Shaping a nanobody against an Immunity protein 35 domain

An arginine stands on a helix of the target, its positive charge beside a run of greasy leucine, valine and isoleucine side chains. Neighbouring strands add two phenylalanines and a histidine. This is the site a nanobody approaches on an Immunity protein 35 domain-containing protein from Amycolatopsis sp. CA-230715. Nothing here was tested at the bench: every structure and every effect on binding is a model's prediction.

Target sequence, possibly one domain of the protein: MLIEKCSRYYRDTLTDFTEGTRMTTEELDDLARAAVDNKPRMFSIYGTLRRYPEEPVIGWGMEFPDGDGTIFRFLGSSGIHTSESPERVFKLQQVIADVDFTWL

Starting nanobody: QVQLVESGGRLVQTGGSLRLSCAASGDTDSINAVGWFRQAPGKEREFVAAIAWSGDNTYYADSVAGRFTISRDNAKNTVALQMNSLKPEDTAIYYCAAVRGYPLDDAFEYWGQGTQVTVSS

The two are predicted to dock like this:
């Protein structure tokens, strides 16, 4: 609800320009609460490659709420990667690796 | 270096079947996995299927599971995508991609140029 209001506020501000409309202290408190309530869930995927069973693999990610996507990074990677879901990340790794999944 | 060339895309009727092929060349012994992705006009590229280079393990997107089969022909260094029960929403450019390392997804390092699949009603 408050996150939807943030999106609407941005659009309304662009189209309804007026002086002096500020968020109240109560609205700012609600936003702070929403940040906690809508935080991403963190996870880890770890295990070994099947082709090279001595090779460890480990990575971490976040699932954003309401299907807003997933980011993840694996040790040794220079970048941050995106995916539709933690399940997609996990299942795709299982194509070449024996890995486990853990929520943190 | 790995090079990938897709072939087999064409126009087919709804309910029809089509087989795509991806020929790999170059340092093919280094490949860990091959995947198929697709991109419809105005949409982001999406995952379709992946196969371990060994041929033992596969994974399919929910939208194609049960209709598509990914397989590898070890003798020819090719990966095939058999597409059955085709629907208009399967219309896209299909890309073959390969990865030598881990993790998958952004680690698909090599990409083909794509082959067009069009499914008419």
């Amino acid at each position: 609800m408050l996150i939807e209001k943030c999106s609407r506020y941005y659009r309304d501000t662009l189209t309804d320009f007026t002086e002096g409309t500020r968020m109240t202290t109560e609205e700012l408190d609600d936003l702070a609460r929403a940040a906690v309530d809508n935080k991403p869930r963190m996870f880890s995927i770890y295990g070994t490659l099947r082709r090279y069973p001595e090779e460890p693999v480990i990575g971490w990610g976040m699932e954003f709420p309401d299907g807003d996507g997933t980011i993840f990074r694996f040790l040794g990677s220079s970048g941050i990667h995106t995916s539709e879901s933690p399940e997609r990340v996990f299942k795709l790794q299982q194509v070449i690796a024996d890995v486990d999944f853990t929520w943190l | 270096q790995v090079q990938l060339v897709e072939s087999g895309g064409r126009l087919v009727q709804t309910g029809g079947s089509l087989r795509l092929s991806c020929a790999a060349s170059g340092d093919t012994d280094s490949i860990n996995a091959v995947g198929w992705f697709r991109q419809a006009p105005g949409k982001e590229r999406e995952f379709v299927a992946a196969i371990a280079w060994s041929g033992d393990n596969t994974y399919y997107a929910d939208s194609v599971a049960g209709r598509f089969t990914i397989s590898r022909d070890n003798a020819k260094n090719t990966v095939a995508l058999q597409m059955n029960s085709l629907k208009p929403e399967d219309t896209a450019i299909y890309y073959c991609a390969a990865v030598r390392g881990y993790p998958l997804d952004d680690a698909f390092e090599y990409w083909g140029q794509g082959t067009q699949v069009t499914v008419s009603s």

Residues are numbered sequentially along each chain, not by an antibody scheme. The nanobody's CDR1 loop meets the target's Arg51, while CDR2 and framework residue Phe47 lie against the helix running from Arg88, the arginine above, to Ile96. CDR3 reaches between that helix and the target's Phe72 and Phe74. Each design is made from, and compared with, the best so far, called the template.

What happens when CDR3 takes Y102I and L104W together? The binder's Tyr102 rests on the target's Leu49, Val57 and Phe74. Its Leu104 touches Leu92, Val95 and Ile96 and makes a backbone hydrogen bond to Gln93. The design scores below the template. Ile102 reaches only Phe74, Trp104 lies against Phe74, His81 and Gln93, and the loop lets go of Phe72. Thinner hydrophobic coverage may be the cause, though neither change can be blamed alone.

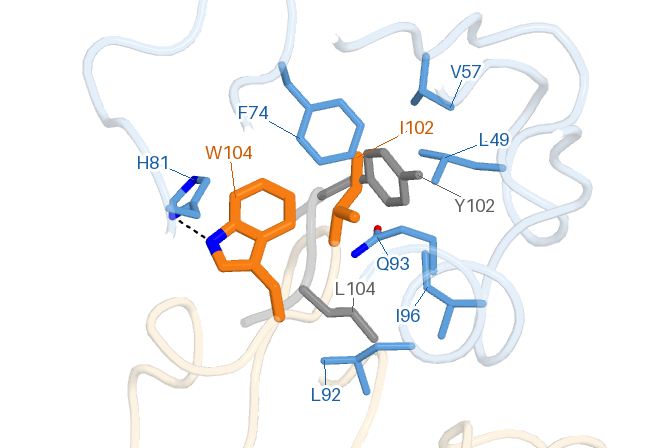
Y102I and L104W near the target's Leu49, Phe74, His81 and Leu92, with old side chains gray, new ones orange and target residues blue. The close-ups each come from a single predicted structure, whose polar contacts are dashed; the text goes by what most predictions agree on, which may be fewer bonds.

How does Y59G in CDR2 fare alongside D106E in CDR3? Tyr59 hydrogen-bonds to the target's Arg88 and lies across Arg88, Lys91 and Leu92, while Asp106 only grazes Thr82. Computed binding goes down sharply. The model cannot place this nanobody reliably, so there are no new contacts to read. Losing the whole tyrosine side chain is a plausible cause, but the glutamate may contribute.

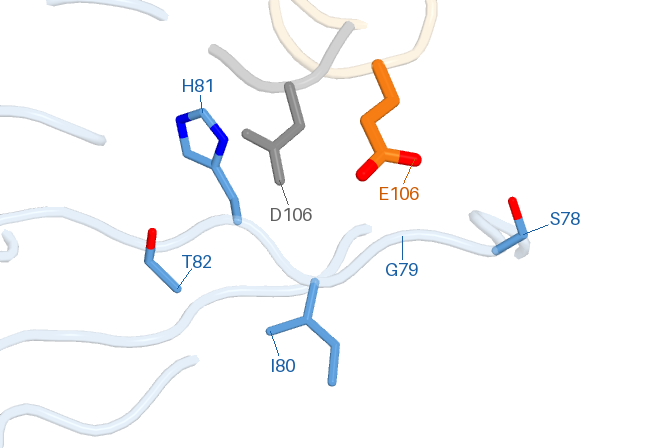
D106E beside the target's Ile80, His81 and Thr82.

What does N32Q do in CDR1? Asn32 makes only glancing contact with the target's Arg51 and Ile96. The change is predicted to be harmless, with no real gain. One carbon longer, glutamine settles against Ile96, but that extra touch seems to count for little, and the template stays.

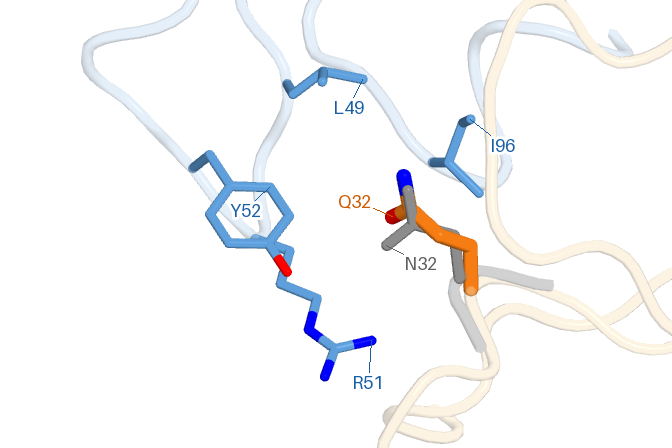
N32Q among the target's Leu49, Arg51 and Ile96.

What is the effect of A52L in CDR2? The methyl group of Ala52 sits against Val95 on the target's helix. This design scores far below the template and has no dependable pose. Leucine suits valine chemically, so the likely trouble is its size in a snug spot.

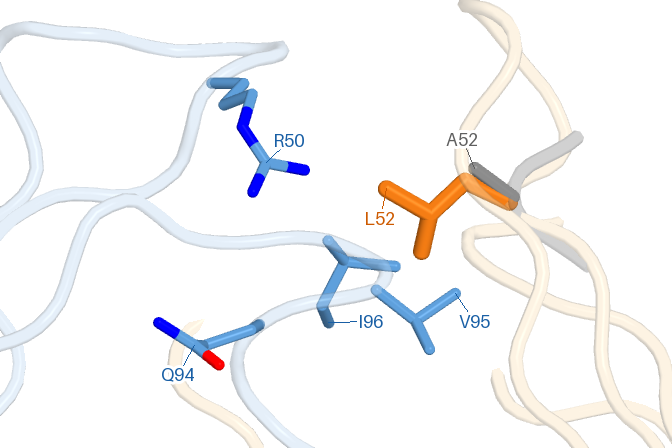
A52L near the target's Arg50, Val95 and Ile96, with the variant laid onto the earlier design's pose.

What follows from Y59F, which removes a single hydroxyl group? That group lets Tyr59 hydrogen-bond to the target's Arg88 while its ring covers Arg88, Lys91 and Leu92. The change is predicted to be harmful. Phenylalanine keeps the ring contacts but loses the bond, and CDR3 gives up contacts with Phe72 and Phe74. The hydroxyl may help set the angle of the whole nanobody.

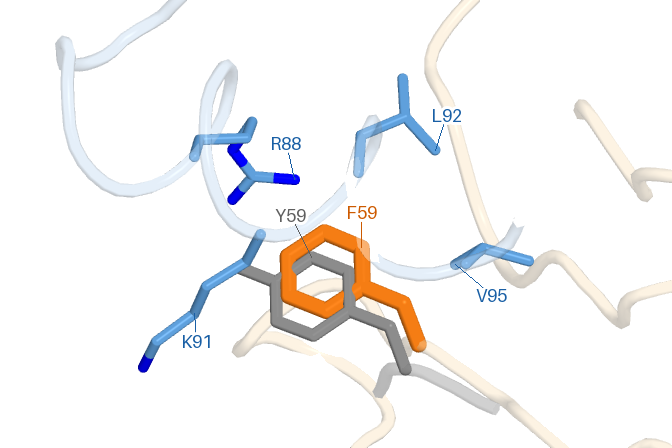
Y59F against the target's Arg88, Lys91 and Leu92.

How do two valines, A52V and P103V, compare with the template? Ala52 touches the target's Val95, and Pro103 in CDR3 touches Phe72 and Phe74. Computed binding goes down. Val52 meets Val95 and Ile96, and CDR3 rearranges: Val103 takes over Leu92, Ile96 and the backbone bond to Gln93 from Leu104, which moves to Phe74, His81 and Val89. These contacts do not explain the drop, although crowding at position 52 would fit the leucine result.

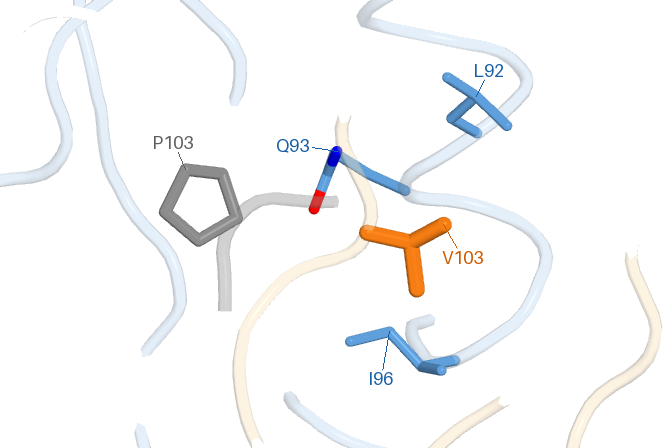
P103V by the target's Leu92, Gln93 and Ile96, with the old binder laid onto the new pose.

Where does Y59A lead? Here the binder gives up both the ring on the target's Arg88, Lys91 and Leu92 and the hydrogen bond to Arg88. The design scores below the template, and its placement is uncertain. A methyl group presumably cannot stand in for either part of the tyrosine.

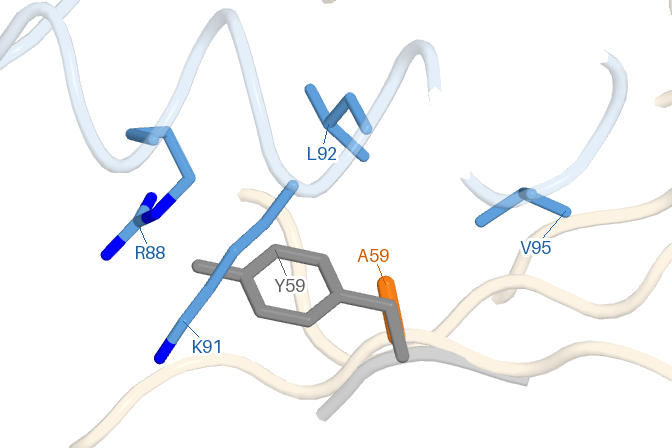
Y59A facing the target's Arg88, Lys91 and Leu92.

And what about A52W? The alanine next to the target's Val95 becomes the largest amino acid. The change is predicted to be very harmful, and no trustworthy pose emerges. As with leucine, there is probably too little room between CDR2 and the helix.

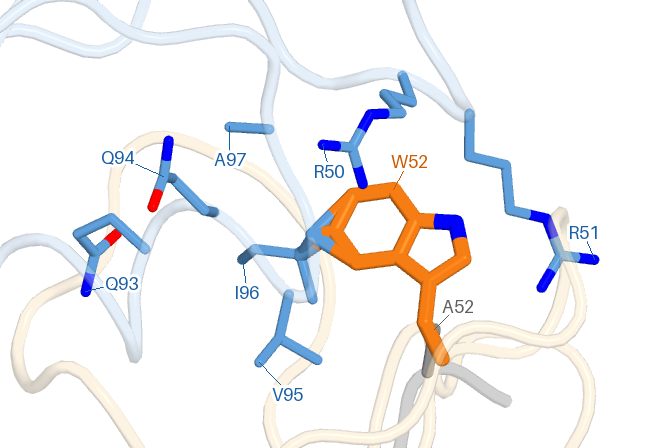
A52W near the target's Arg50, Gln94, Val95 and Ile96.

What does P103A do on its own? Pro103 lies against the target's Phe72 and Phe74, and its ring restricts the CDR3 backbone. Computed binding goes up, and this design becomes the template. Ala103 touches Leu92 and Ile96 and makes the backbone bond to Gln93. The binder's Leu104 shifts to Phe74 and His81, and its Asp105 reaches Arg88. Removing proline probably frees the loop to sit differently. The valine design rearranged similarly, so its lower score may reflect the bulkier side chain at 103 or its second change.

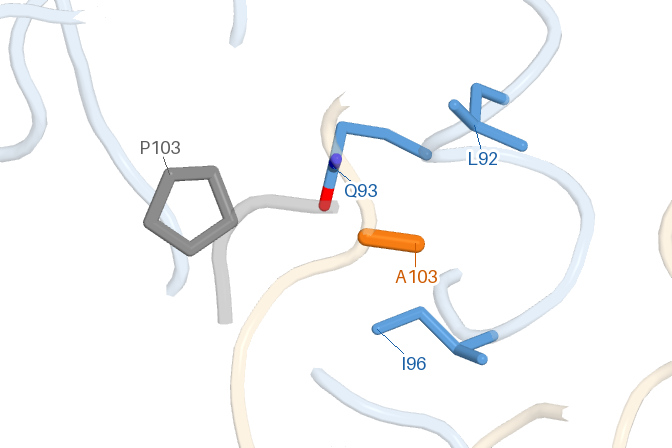
P103A by the target's Leu92, Gln93 and Ile96, with the old binder laid onto the new pose.

With Ala103 in place, what comes of L104F and D105E? Leu104 now touches the target's Phe74 and His81, and Asp105 forms a salt bridge with Arg88. The pair scores above the template and is carried forward. Phe104 contacts Phe72, Phe74, His81, Val89 and Gln93. Glu105 keeps the salt bridge and adds a hydrogen bond to Ser83, while the binder's Asn32 comes to rest on Ile96. A flat ring plausibly fills this aromatic pocket better, and a longer acid can reach two partners, but the credit cannot be divided.

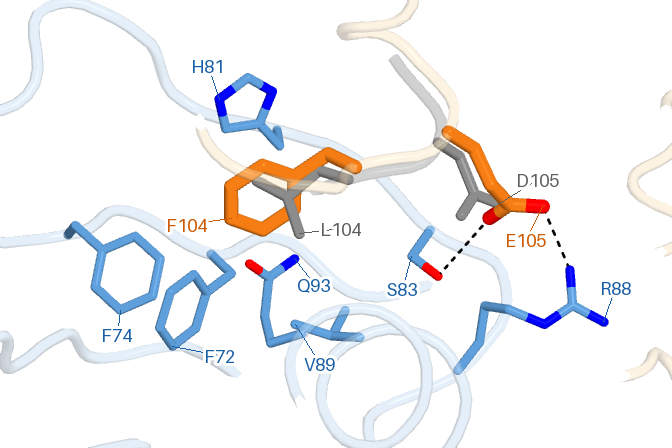
L104F and D105E among the target's Phe72, Phe74, His81, Ser83 and Arg88.

How does the new template respond to N32L and N57S? Asn32 touches the target's Ile96, and Asn57 in CDR2 hydrogen-bonds to Arg50 and touches Val95. Together the changes are predicted to be harmful. Leu32 spreads over Leu49, Arg51 and Ile96, but the binder's Tyr102 leaves Leu49. Ser57 keeps Val95 and loses the bond to Arg50. Either loss could outweigh the added hydrophobic contact.

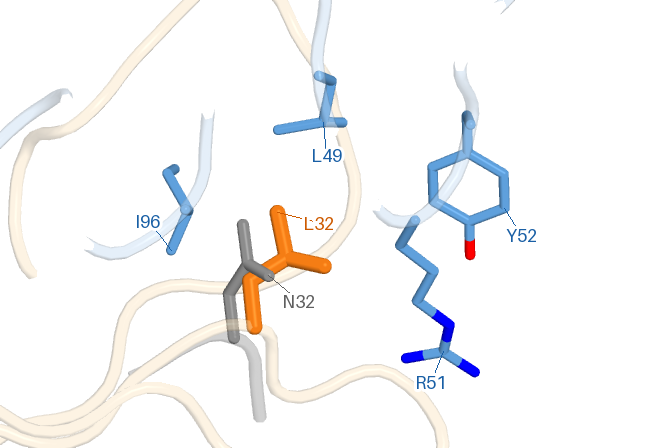
N32L among the target's Leu49, Arg51 and Ile96.

What if A103D is combined with E105D? Ala103 sits on the target's Leu92 and Ile96 with its backbone bonded to Gln93, and Glu105 engages Ser83 and Arg88. Computed binding goes down steeply. Both aspartates turn to hydrogen-bond with His81, the salt bridge disappears, and the binder's Tyr59 loses its bond to Arg88. An earlier template managed with Asp105, so suspicion falls mainly on the charge at 103, which would face a greasy surface.

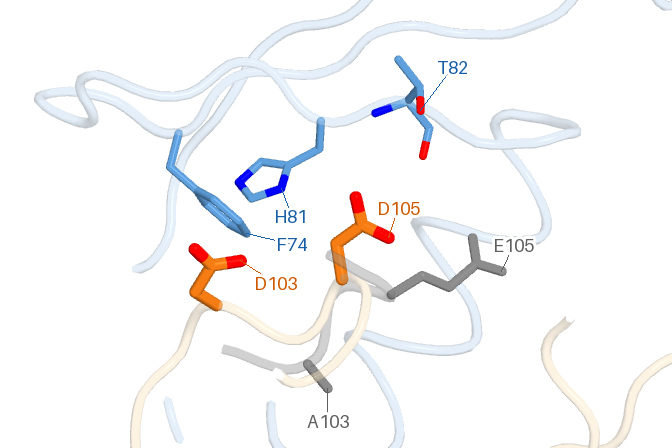
A103D and E105D near the target's Phe74, His81 and Thr82, with the old binder laid onto the new pose.

What is the result of D106G? In the current template, Asp106 lies against the target's His81 and hydrogen-bonds both to it and to the backbone of Thr82. The design scores below the template. Glycine holds no lasting contact, the binder's Phe104 slips off Val89 and Gln93, and its Tyr102 trades Leu49 for Gln93 and the backbone of Leu75. The aspartate seems to pin this end of CDR3 to the strand.

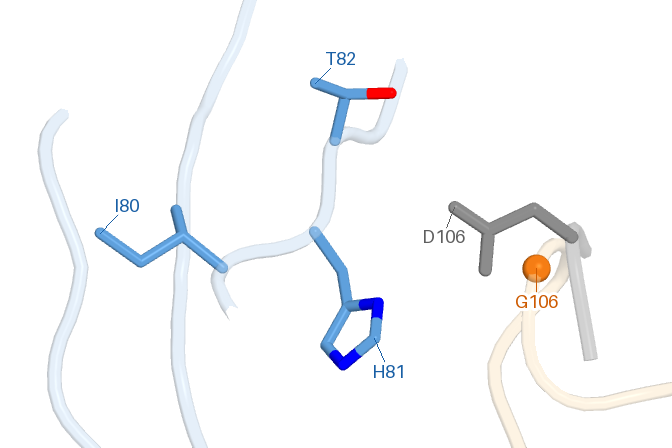
D106G beside the target's Ile80, His81 and Thr82.

What does S30G do in CDR1? Ser30 just brushes the target's Arg51. Computed binding stays about level, and the template is kept. Glycine brushes Arg51 too, and the binder's Asn32 comes away from Ile96, which suggests that neither that contact nor the serine side chain contributes much.

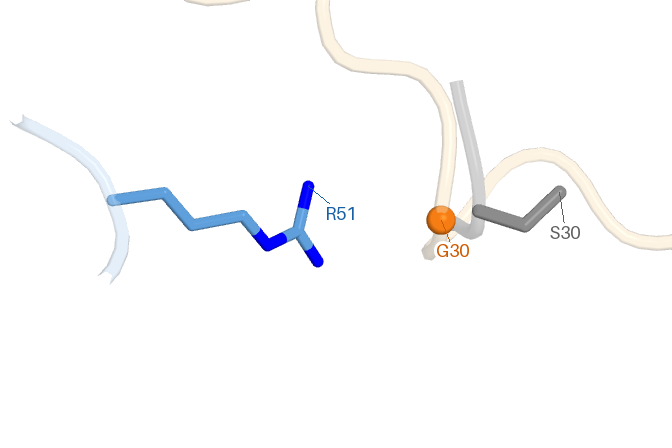
S30G next to the target's Arg51.

How does N32K fare in the same loop? Asn32 rests on the target's Ile96. This design scores far below the template. Lysine puts its positive charge close to the target's Arg51, and the binder's Ile31 loses its backbone bond to that arginine. Since neutral glutamine was tolerated here, repulsion is the likely reason.

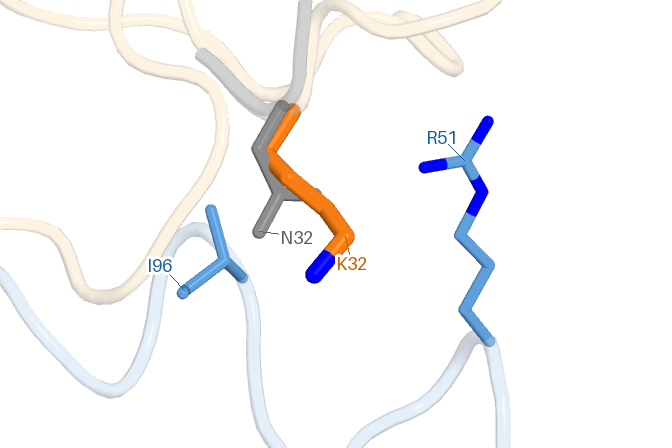
N32K near the target's Arg51 and Ile96.

What happens with S30D and F104H? Ser30 is scarcely in contact with the target's Arg51, while Phe104 sits among Phe72, Phe74, His81, Val89 and Gln93. The combination is predicted to be strongly harmful. Asp30 still only skims Arg51. His104 touches His81, Thr82 and Val89 but neither phenylalanine, and the binder's Tyr102 leaves Leu49. A smaller, more polar ring probably suits the pocket poorly, though the two changes are not tested separately.

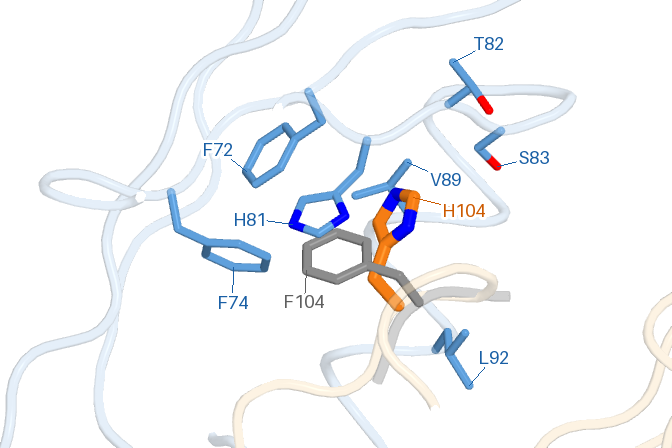
F104H among the target's Phe72, Phe74, His81 and Val89.

What does the charge reversal E105R bring? Glu105 pairs with the target's Arg88 and hydrogen-bonds to Ser83. Computed binding goes down a long way. The nanobody shifts, leaving Arg105 on Phe74 with a backbone bond to His81. The binder's Tyr102 loses Val57 and Phe74, and its Ala103 loses Leu92. Turning attraction to Arg88 into repulsion likely pushes the loop out of place.

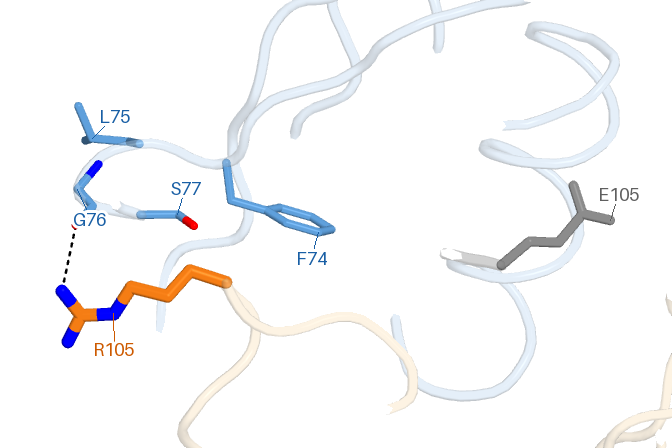
E105R near the target's Phe74, Leu75 and Gly76, with the old binder laid onto the new pose.

How does D106L compare? It swaps the aspartate bonded to the target's His81 and Thr82 for a nonpolar side chain of similar shape. The design scores far below the template. Leu106 moves to the target's Leu92, and the binder's Ala103 loses Leu92, Ile96 and its bond to Gln93. Like glycine, leucine cannot make the side-chain hydrogen bonds, and it may also draw the loop toward the greasy helix.

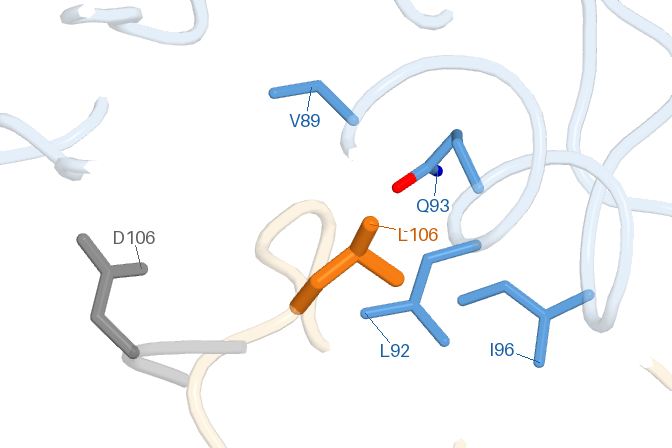
D106L near the target's Val89, Leu92 and Ile96, with the old binder laid onto the new pose.

The best design overall carries P103A, L104F and D105E. Its predicted binding is far better than that of the starting nanobody, and the modelled interface is moderately confident.

Final nanobody: QVQLVESGGRLVQTGGSLRLSCAASGDTDSINAVGWFRQAPGKEREFVAAIAWSGDNTYYADSVAGRFTISRDNAKNTVALQMNSLKPEDTAIYYCAAVRGYAFEDAFEYWGQGTQVTVSS

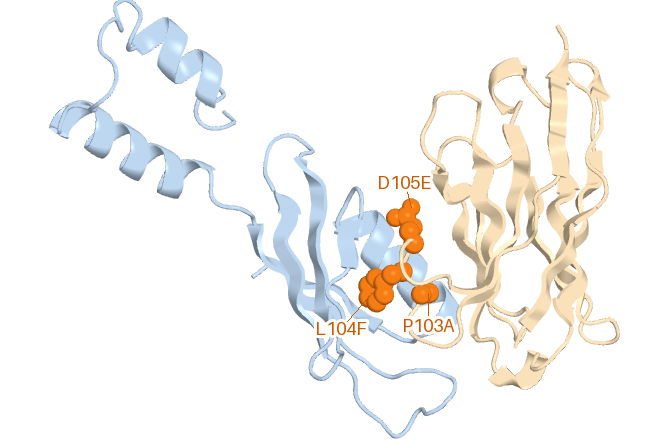
The final complex, with the target pale blue, the binder pale orange and the side chains that differ from the start as orange spheres.

Against this target, the predictions favor a CDR3 that spans helix and strands. That means tyrosine at 102 on the target's Leu49, Val57 and Phe74, small alanine at 103 on Leu92 and Ile96, and phenylalanine at 104 among Phe72, Phe74 and His81. Two acids follow, glutamate at 105 for Arg88 and Ser83, and aspartate at 106 for His81 and Thr82. In CDR2 they favor tyrosine at 59, with both ring and hydroxyl on Arg88, alanine at 52 against Val95 and, less certainly, asparagine at 57 for Arg50. CDR1 holds Arg51 through its backbone and tolerates glycine at 30 or glutamine at 32. The predictions disfavor bulk at 52, positive charge at 32 or 105, loss of the hydrogen bonds at 106, and probably charged or polar side chains at 103 and 104.